Client: The target is Peptidase S1 from Alphaproteobacteria: MACPDYRLYGTEYSFSGQQAYQAIGFPVAAGGSSRLSSCGIRFLSDTGDGYVTQAPDFTFTINKLSGYQLEFRVESECDAVLVINTGDANWYYDDDDAGNIDPQIRLTRPSEGIYDVWIGTYDGKTCSARLIVETF

The starting nanobody, numbered sequentially along its chain, is: QVQLQESGGGLVQPGGSLRLSCTASESDFRIAFMGWYRQISGKERELVARISKNGIFIDYSDSVKGRFTITRDNTKNTVYLQMNSLKRGDTAVYYCNALIAVGRGLEDIWGQGTQVTVSS

Predicted complex (target, then binder):
């Protein structure tokens, strides 16, 4: 059984905190066959389930983040899930359960470095989605 | 270890053109940005231009916008800086730079520098 693996690479993009200040959108097919609850991942944020791919959908290299907050959010018509592994190898998860239709993770003191991002679905079906990356 | 090989500097008259090139020696490193910085005598090193890995994001300093163009050839791990309409104030040592991913962090790699002199 495959689990999300931040050592694999998704589609690669590089940008700065200032370049994300105007929000950057990335179309993506949310989904995958790796069930999060079967993978023994300890999330620092929420805990939950869903299905993602083994490789990230995106591998971002982001620099010049000092003084910014960094937000990842998903726009979709389905029950999407968002999973991030950061430069410290810390895992973050969100879905839409807290009064927000779409998943969102905001980091208040983001480190420069690699951000691997998975956009999955709660039910394991595939869904068209859009990942938004924005600094504040 | 990534090494950067620069070429293309020299002496040119005001209004002239030069093209700098920089090739990264190892293709298996994850190079997030490549570009050029310059150091004008008596001043700190400053950004001139840089380009992201996939070419989507490009930065120019205000002093070179419209005169300099950066491009990237990923098949050769090479960036080019086309410098047009050169002014005496462009005289500097130009350093190639690569920002590489090391583990989950970032490091700057620098070339040895190439002199550009704009003089009549």

Consultant: All structures and effects here come from prediction rather than measurement, and real binding may differ.

Client: What does the first step, K53M in the binder's CDR2, do?

Consultant: It is expected to reduce affinity sharply. K53 forms a salt bridge with target E12, which neutral methionine cannot replace, and the variant has no reliable pose. That charge pair may matter in this background.

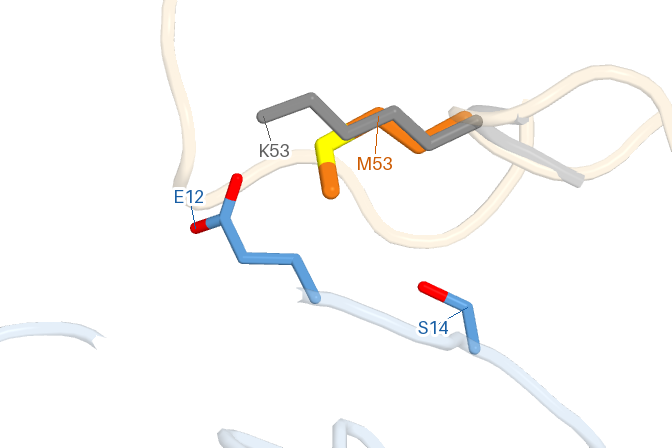
K53M overlaid on the earlier pose near target E12 and S14, with the old side chain gray, the new orange and target residues blue. Each close-up shows one of several predicted models, with close polar atoms joined by dashes; only those that persist from model to model count as bonds in the text.

Client: How about S52N and F57S in CDR2, with A101Y in CDR3?

Consultant: Together they are expected to hurt badly. Binder S52 rests against target S14, F57 against F15, Q19 and I24, and A101 against I114. The variant cannot be placed confidently. Lost aromatic packing or crowding by tyrosine could be responsible.

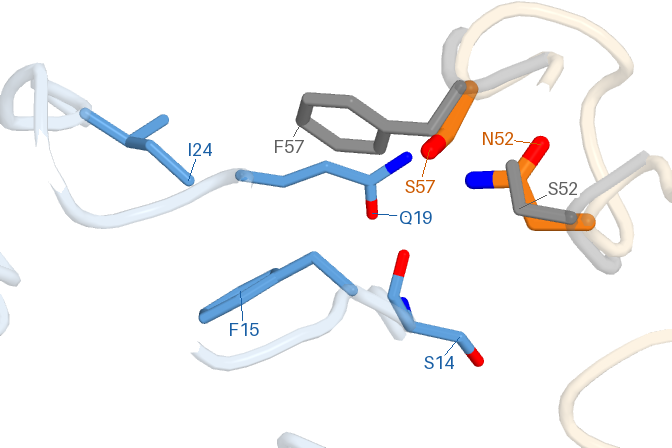
F57S and S52N overlaid on the earlier pose, beside target S14, F15, Q19 and I24.

Client: And F33D in CDR1 with A101T?

Consultant: The pair is expected to help and becomes the incumbent. F33 lies against target S14 and F15, whereas D33 hydrogen-bonds to S14 and N63, polar partners that plausibly suit aspartate. T101 keeps the I114 contact. Binder A32 loses its backbone bond to S14, but K53 gains one, and N54 bonds to the backbone of target E12. Neither mutation can be credited alone.

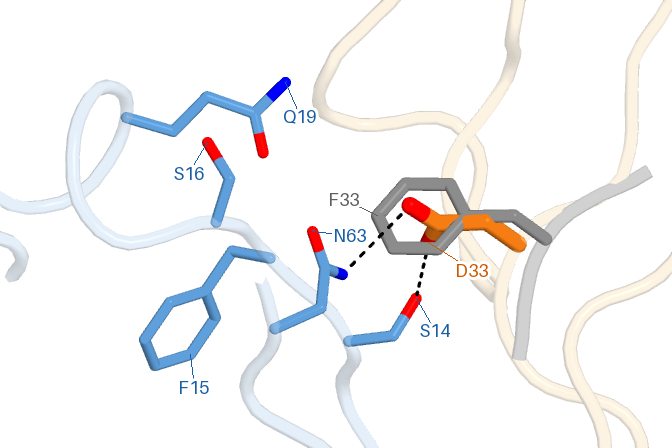
F33D with target S14, F15, S16, Q19 and N63.

Client: What about R104T and L106Y, both in CDR3?

Consultant: A large loss of affinity is expected. Binder R104 contacts target Y6, G87, A89 and I114, hydrogen-bonds to N85, T86 and I114, and forms a salt bridge with D116. L106 touches T61, N63, E112 and G113. No dependable pose emerges, perhaps because threonine lacks arginine's reach and charge, though tyrosine may contribute.

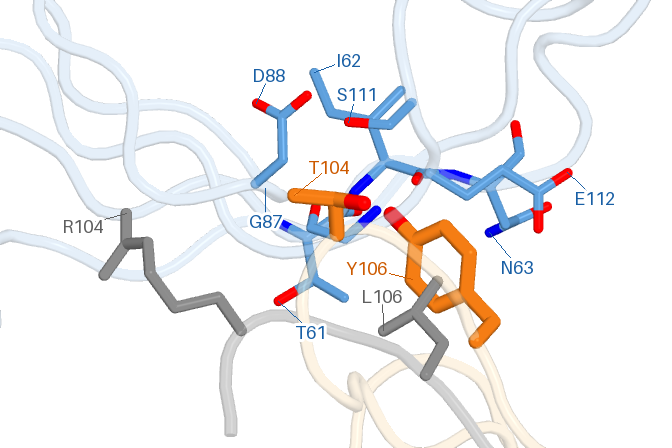
R104T and L106Y overlaid on the earlier pose, near target T61, N63, G87 and E112.

Client: Suppose R104T is paired with S52I?

Consultant: That is also expected to hurt severely, leaving the placement uncertain. Binder S52 only grazes target S14 in the incumbent, so losing the R104 network seems the likelier cause, although a bulkier isoleucine could interfere too.

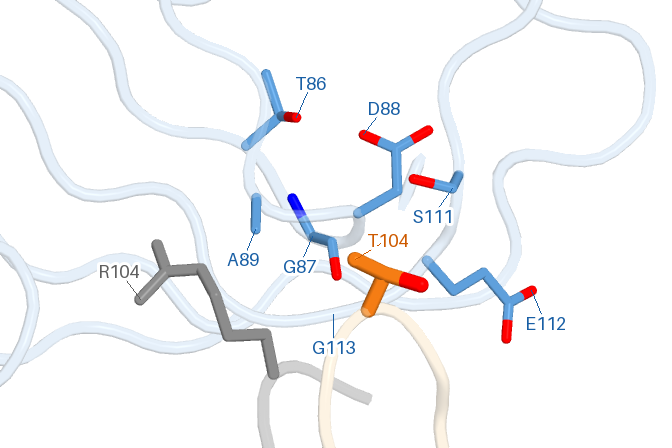
R104T overlaid on the earlier pose, near target T86, G87, A89 and G113.

Client: What does R104I do alone?

Consultant: Expected affinity falls steeply, again without a trustworthy pose. This isolates position 104. Isoleucine offers hydrophobic bulk but neither side-chain hydrogen bonds nor a charge for target D116, suggesting that this site needs a long, positive donor.

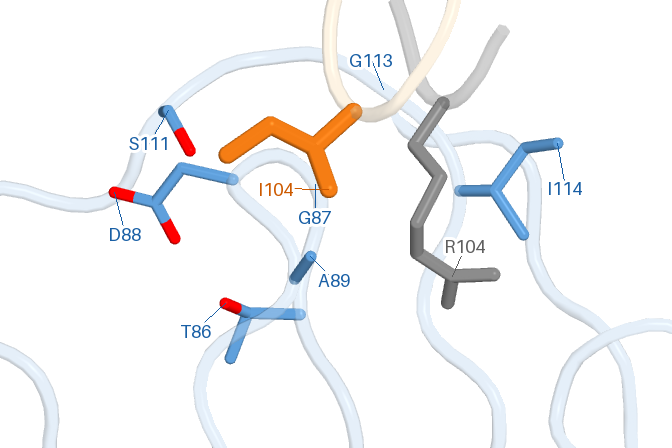
R104I overlaid on the earlier pose, near target T86, G87, A89 and I114.

Client: And L106I?

Consultant: It is expected to enhance affinity, so it joins D33 and T101 in the incumbent. Isoleucine keeps leucine's contacts with target N63 and E112 but gives up T61 and G113. The contacts don't explain the gain; branching nearer the backbone might suit the loop's shape.

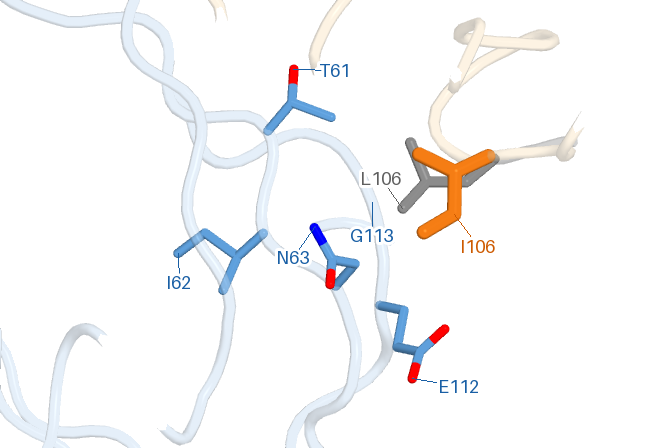
L106I with target T61, I62, N63, E112 and G113.

Client: What follows from D59S in CDR2?

Consultant: This one is expected to hurt considerably. Binder D59 hydrogen-bonds to the amide of target Q19, which the shorter, uncharged serine hardly reaches. Losing that bond probably loosens this edge of the interface.

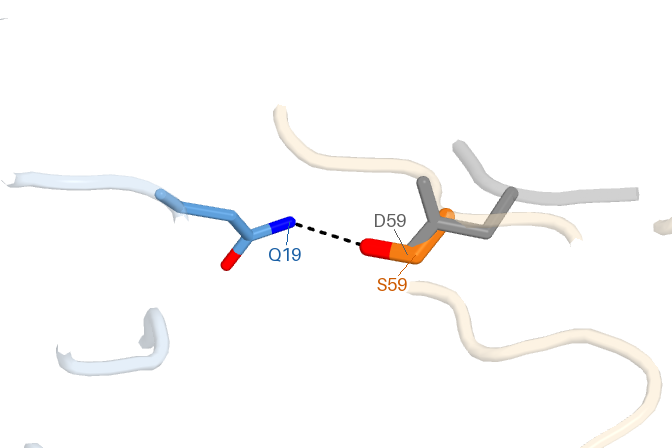
D59S beside target Q19.

Client: What about R50Q and K53M in CDR2, plus T101I?

Consultant: The trio is expected to enhance affinity and is carried forward as the incumbent. Binder R50 has no consistent target contact, while Q50 hydrogen-bonds to N63 and K64. Framework Y37 also gains a bond to K64, possibly because a competing positive charge is gone. I101 adds target T61 to its I114 contact.

M53 loses the salt bridge but lies along target E12, Y13 and S14, keeping the backbone bond to S14. K53M alone is expected to hurt the starting design, so its effect appears to depend on the surrounding residues. The credit here cannot be divided.

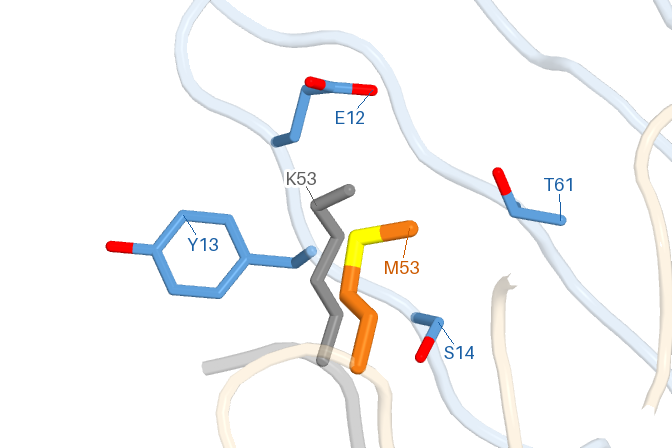
K53M with target E12, Y13, S14 and T61.

Client: Next, N54R with F57N in CDR2?

Consultant: Affinity is expected to drop substantially. R54 keeps asparagine's bond to the backbone of target E12 and adds contact with Y13. N57 bonds to the S14 backbone and still touches Q19, but loses F15 and I24. The new polar bond may be poor compensation for uncovering that hydrophobic patch.

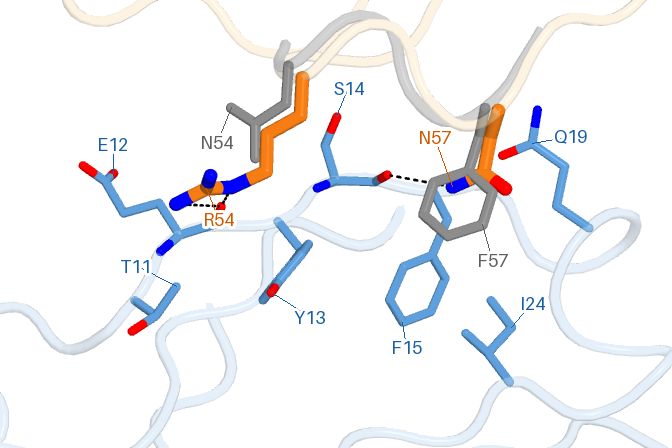
F57N and N54R with target E12, Y13, S14, F15, Q19 and I24.

Client: And A32I in CDR1 with F57L?

Consultant: They are expected to hurt a great deal. I32 touches target T61, as alanine does. L57 retains F15 and Q19 but misses I24, while binder I56 loses target Y13 and I101 loses T61. Leucine may be too small for the patch, or I32 may displace its neighbours.

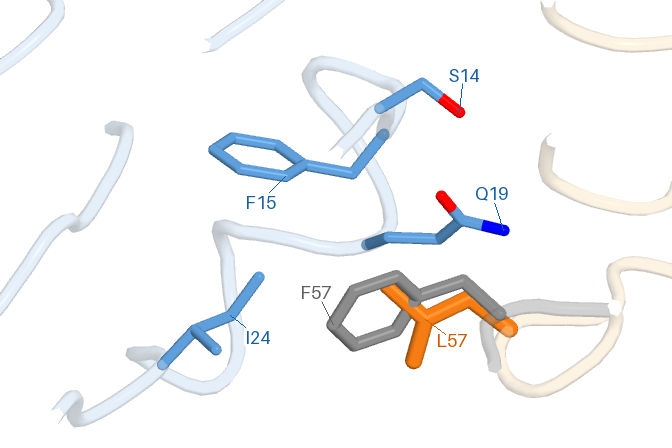
F57L with target S14, F15, Q19 and I24.

Client: How do D33S, S52K and N54F fare?

Consultant: They are expected to reduce affinity greatly, and no convincing pose is found. In the incumbent, D33 bonds to target S14 and N63, S52 sits against S14, and N54 bonds to the E12 backbone. Disrupted bonds and crowding by lysine are both plausible causes.

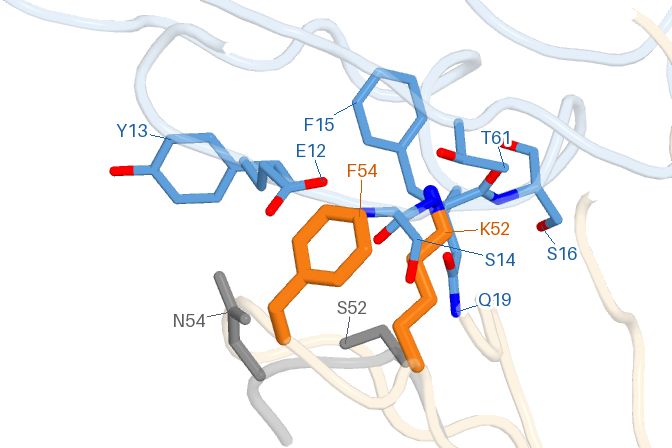
S52K and N54F overlaid on the earlier pose, near target E12, Y13, S14 and F15.

Client: What if D33F restores the original residue?

Consultant: The reversal is expected to hurt markedly. Phenylalanine touches target S14, F15 and N63 but cannot make aspartate's hydrogen bonds. Binder Q50 also loses its bond to K64, and M53 its packing against E12 and Y13. This single change suggests that D33 supports the surrounding interface.

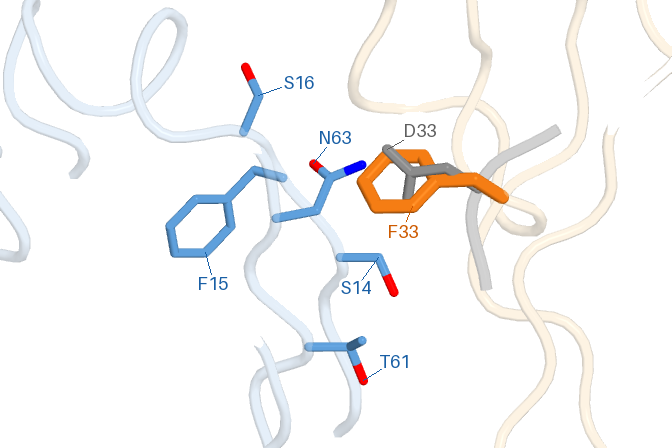
D33F with target S14, F15, S16, T61 and N63.

Client: And D33Y, M53H and F57V together?

Consultant: A major reduction in affinity is expected, with no credible pose. The mutations disturb D33's hydrogen bonds, M53's fit along target E12 to S14, and F57's cover of the hydrophobic patch. Any of these could account for it.

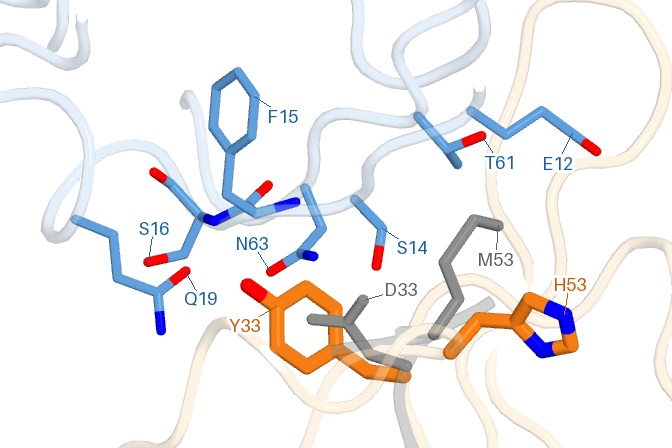
D33Y and M53H overlaid on the earlier pose, near target E12, S14, F15 and N63.

Client: What about N54F, D59G and I101L?

Consultant: This step is expected to hurt heavily. F54 touches target E12 but loses the backbone bond, and L101 keeps I114 but loses T61. Position 59 only brushes Q19, before and after. Binder R30, A32 and M53 also lose packing against target Y9, T61 and E12 respectively, suggesting a broader loosening.

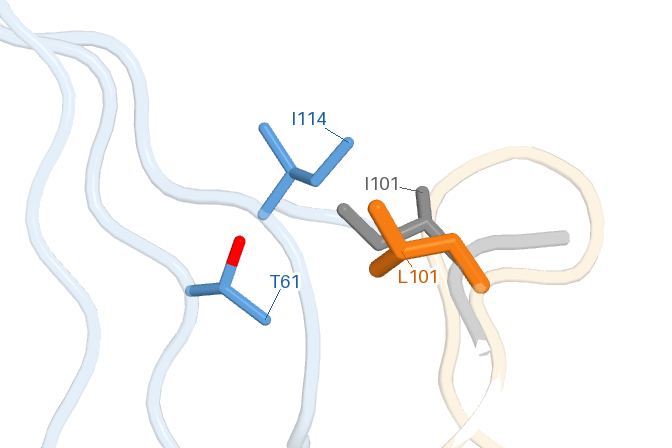
I101L with target T61 and I114.

Client: Which design comes out best overall?

Consultant: The incumbent from step nine, carrying F33D, R50Q, K53M, A101I and L106I relative to the start. Its interface is confidently modelled, and it is expected to bind far better than the starting nanobody: QVQLQESGGGLVQPGGSLRLSCTASESDFRIADMGWYRQISGKERELVAQISMNGIFIDYSDSVKGRFTITRDNTKNTVYLQMNSLKRGDTAVYYCNALIIVGRGIEDIWGQGTQVTVSS

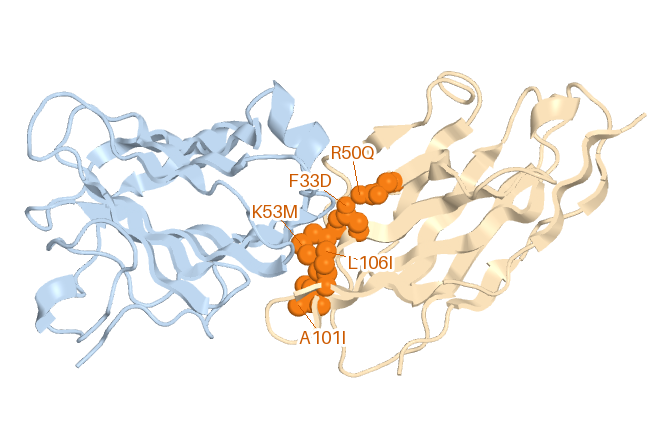
The whole final complex, with the target pale blue, the binder pale orange and side chains that differ from the start as orange spheres.

Client: So what does this target want from a binder?

Consultant: The predictions most clearly favor arginine at binder position 104, reaching target N85 and D116, and aspartate at 33, bonding to S14 and N63. They also favor isoleucine over leucine at 106, and aspartate over serine at 59, although its Q19 contact is faint in the final design.

From combined mutations, and so less certainly, they favor phenylalanine at 57 over target F15 and I24, glutamine at 50 beside N63 and K64, asparagine at 54 against the E12 backbone, and isoleucine at 101 between T61 and I114. Methionine at 53 suits only the later background, while R30 keeps a salt bridge to target E12.

They argue against short, uncharged residues at 104, aromatics at 33 and, tentatively, shrinking 57 or enlarging 52.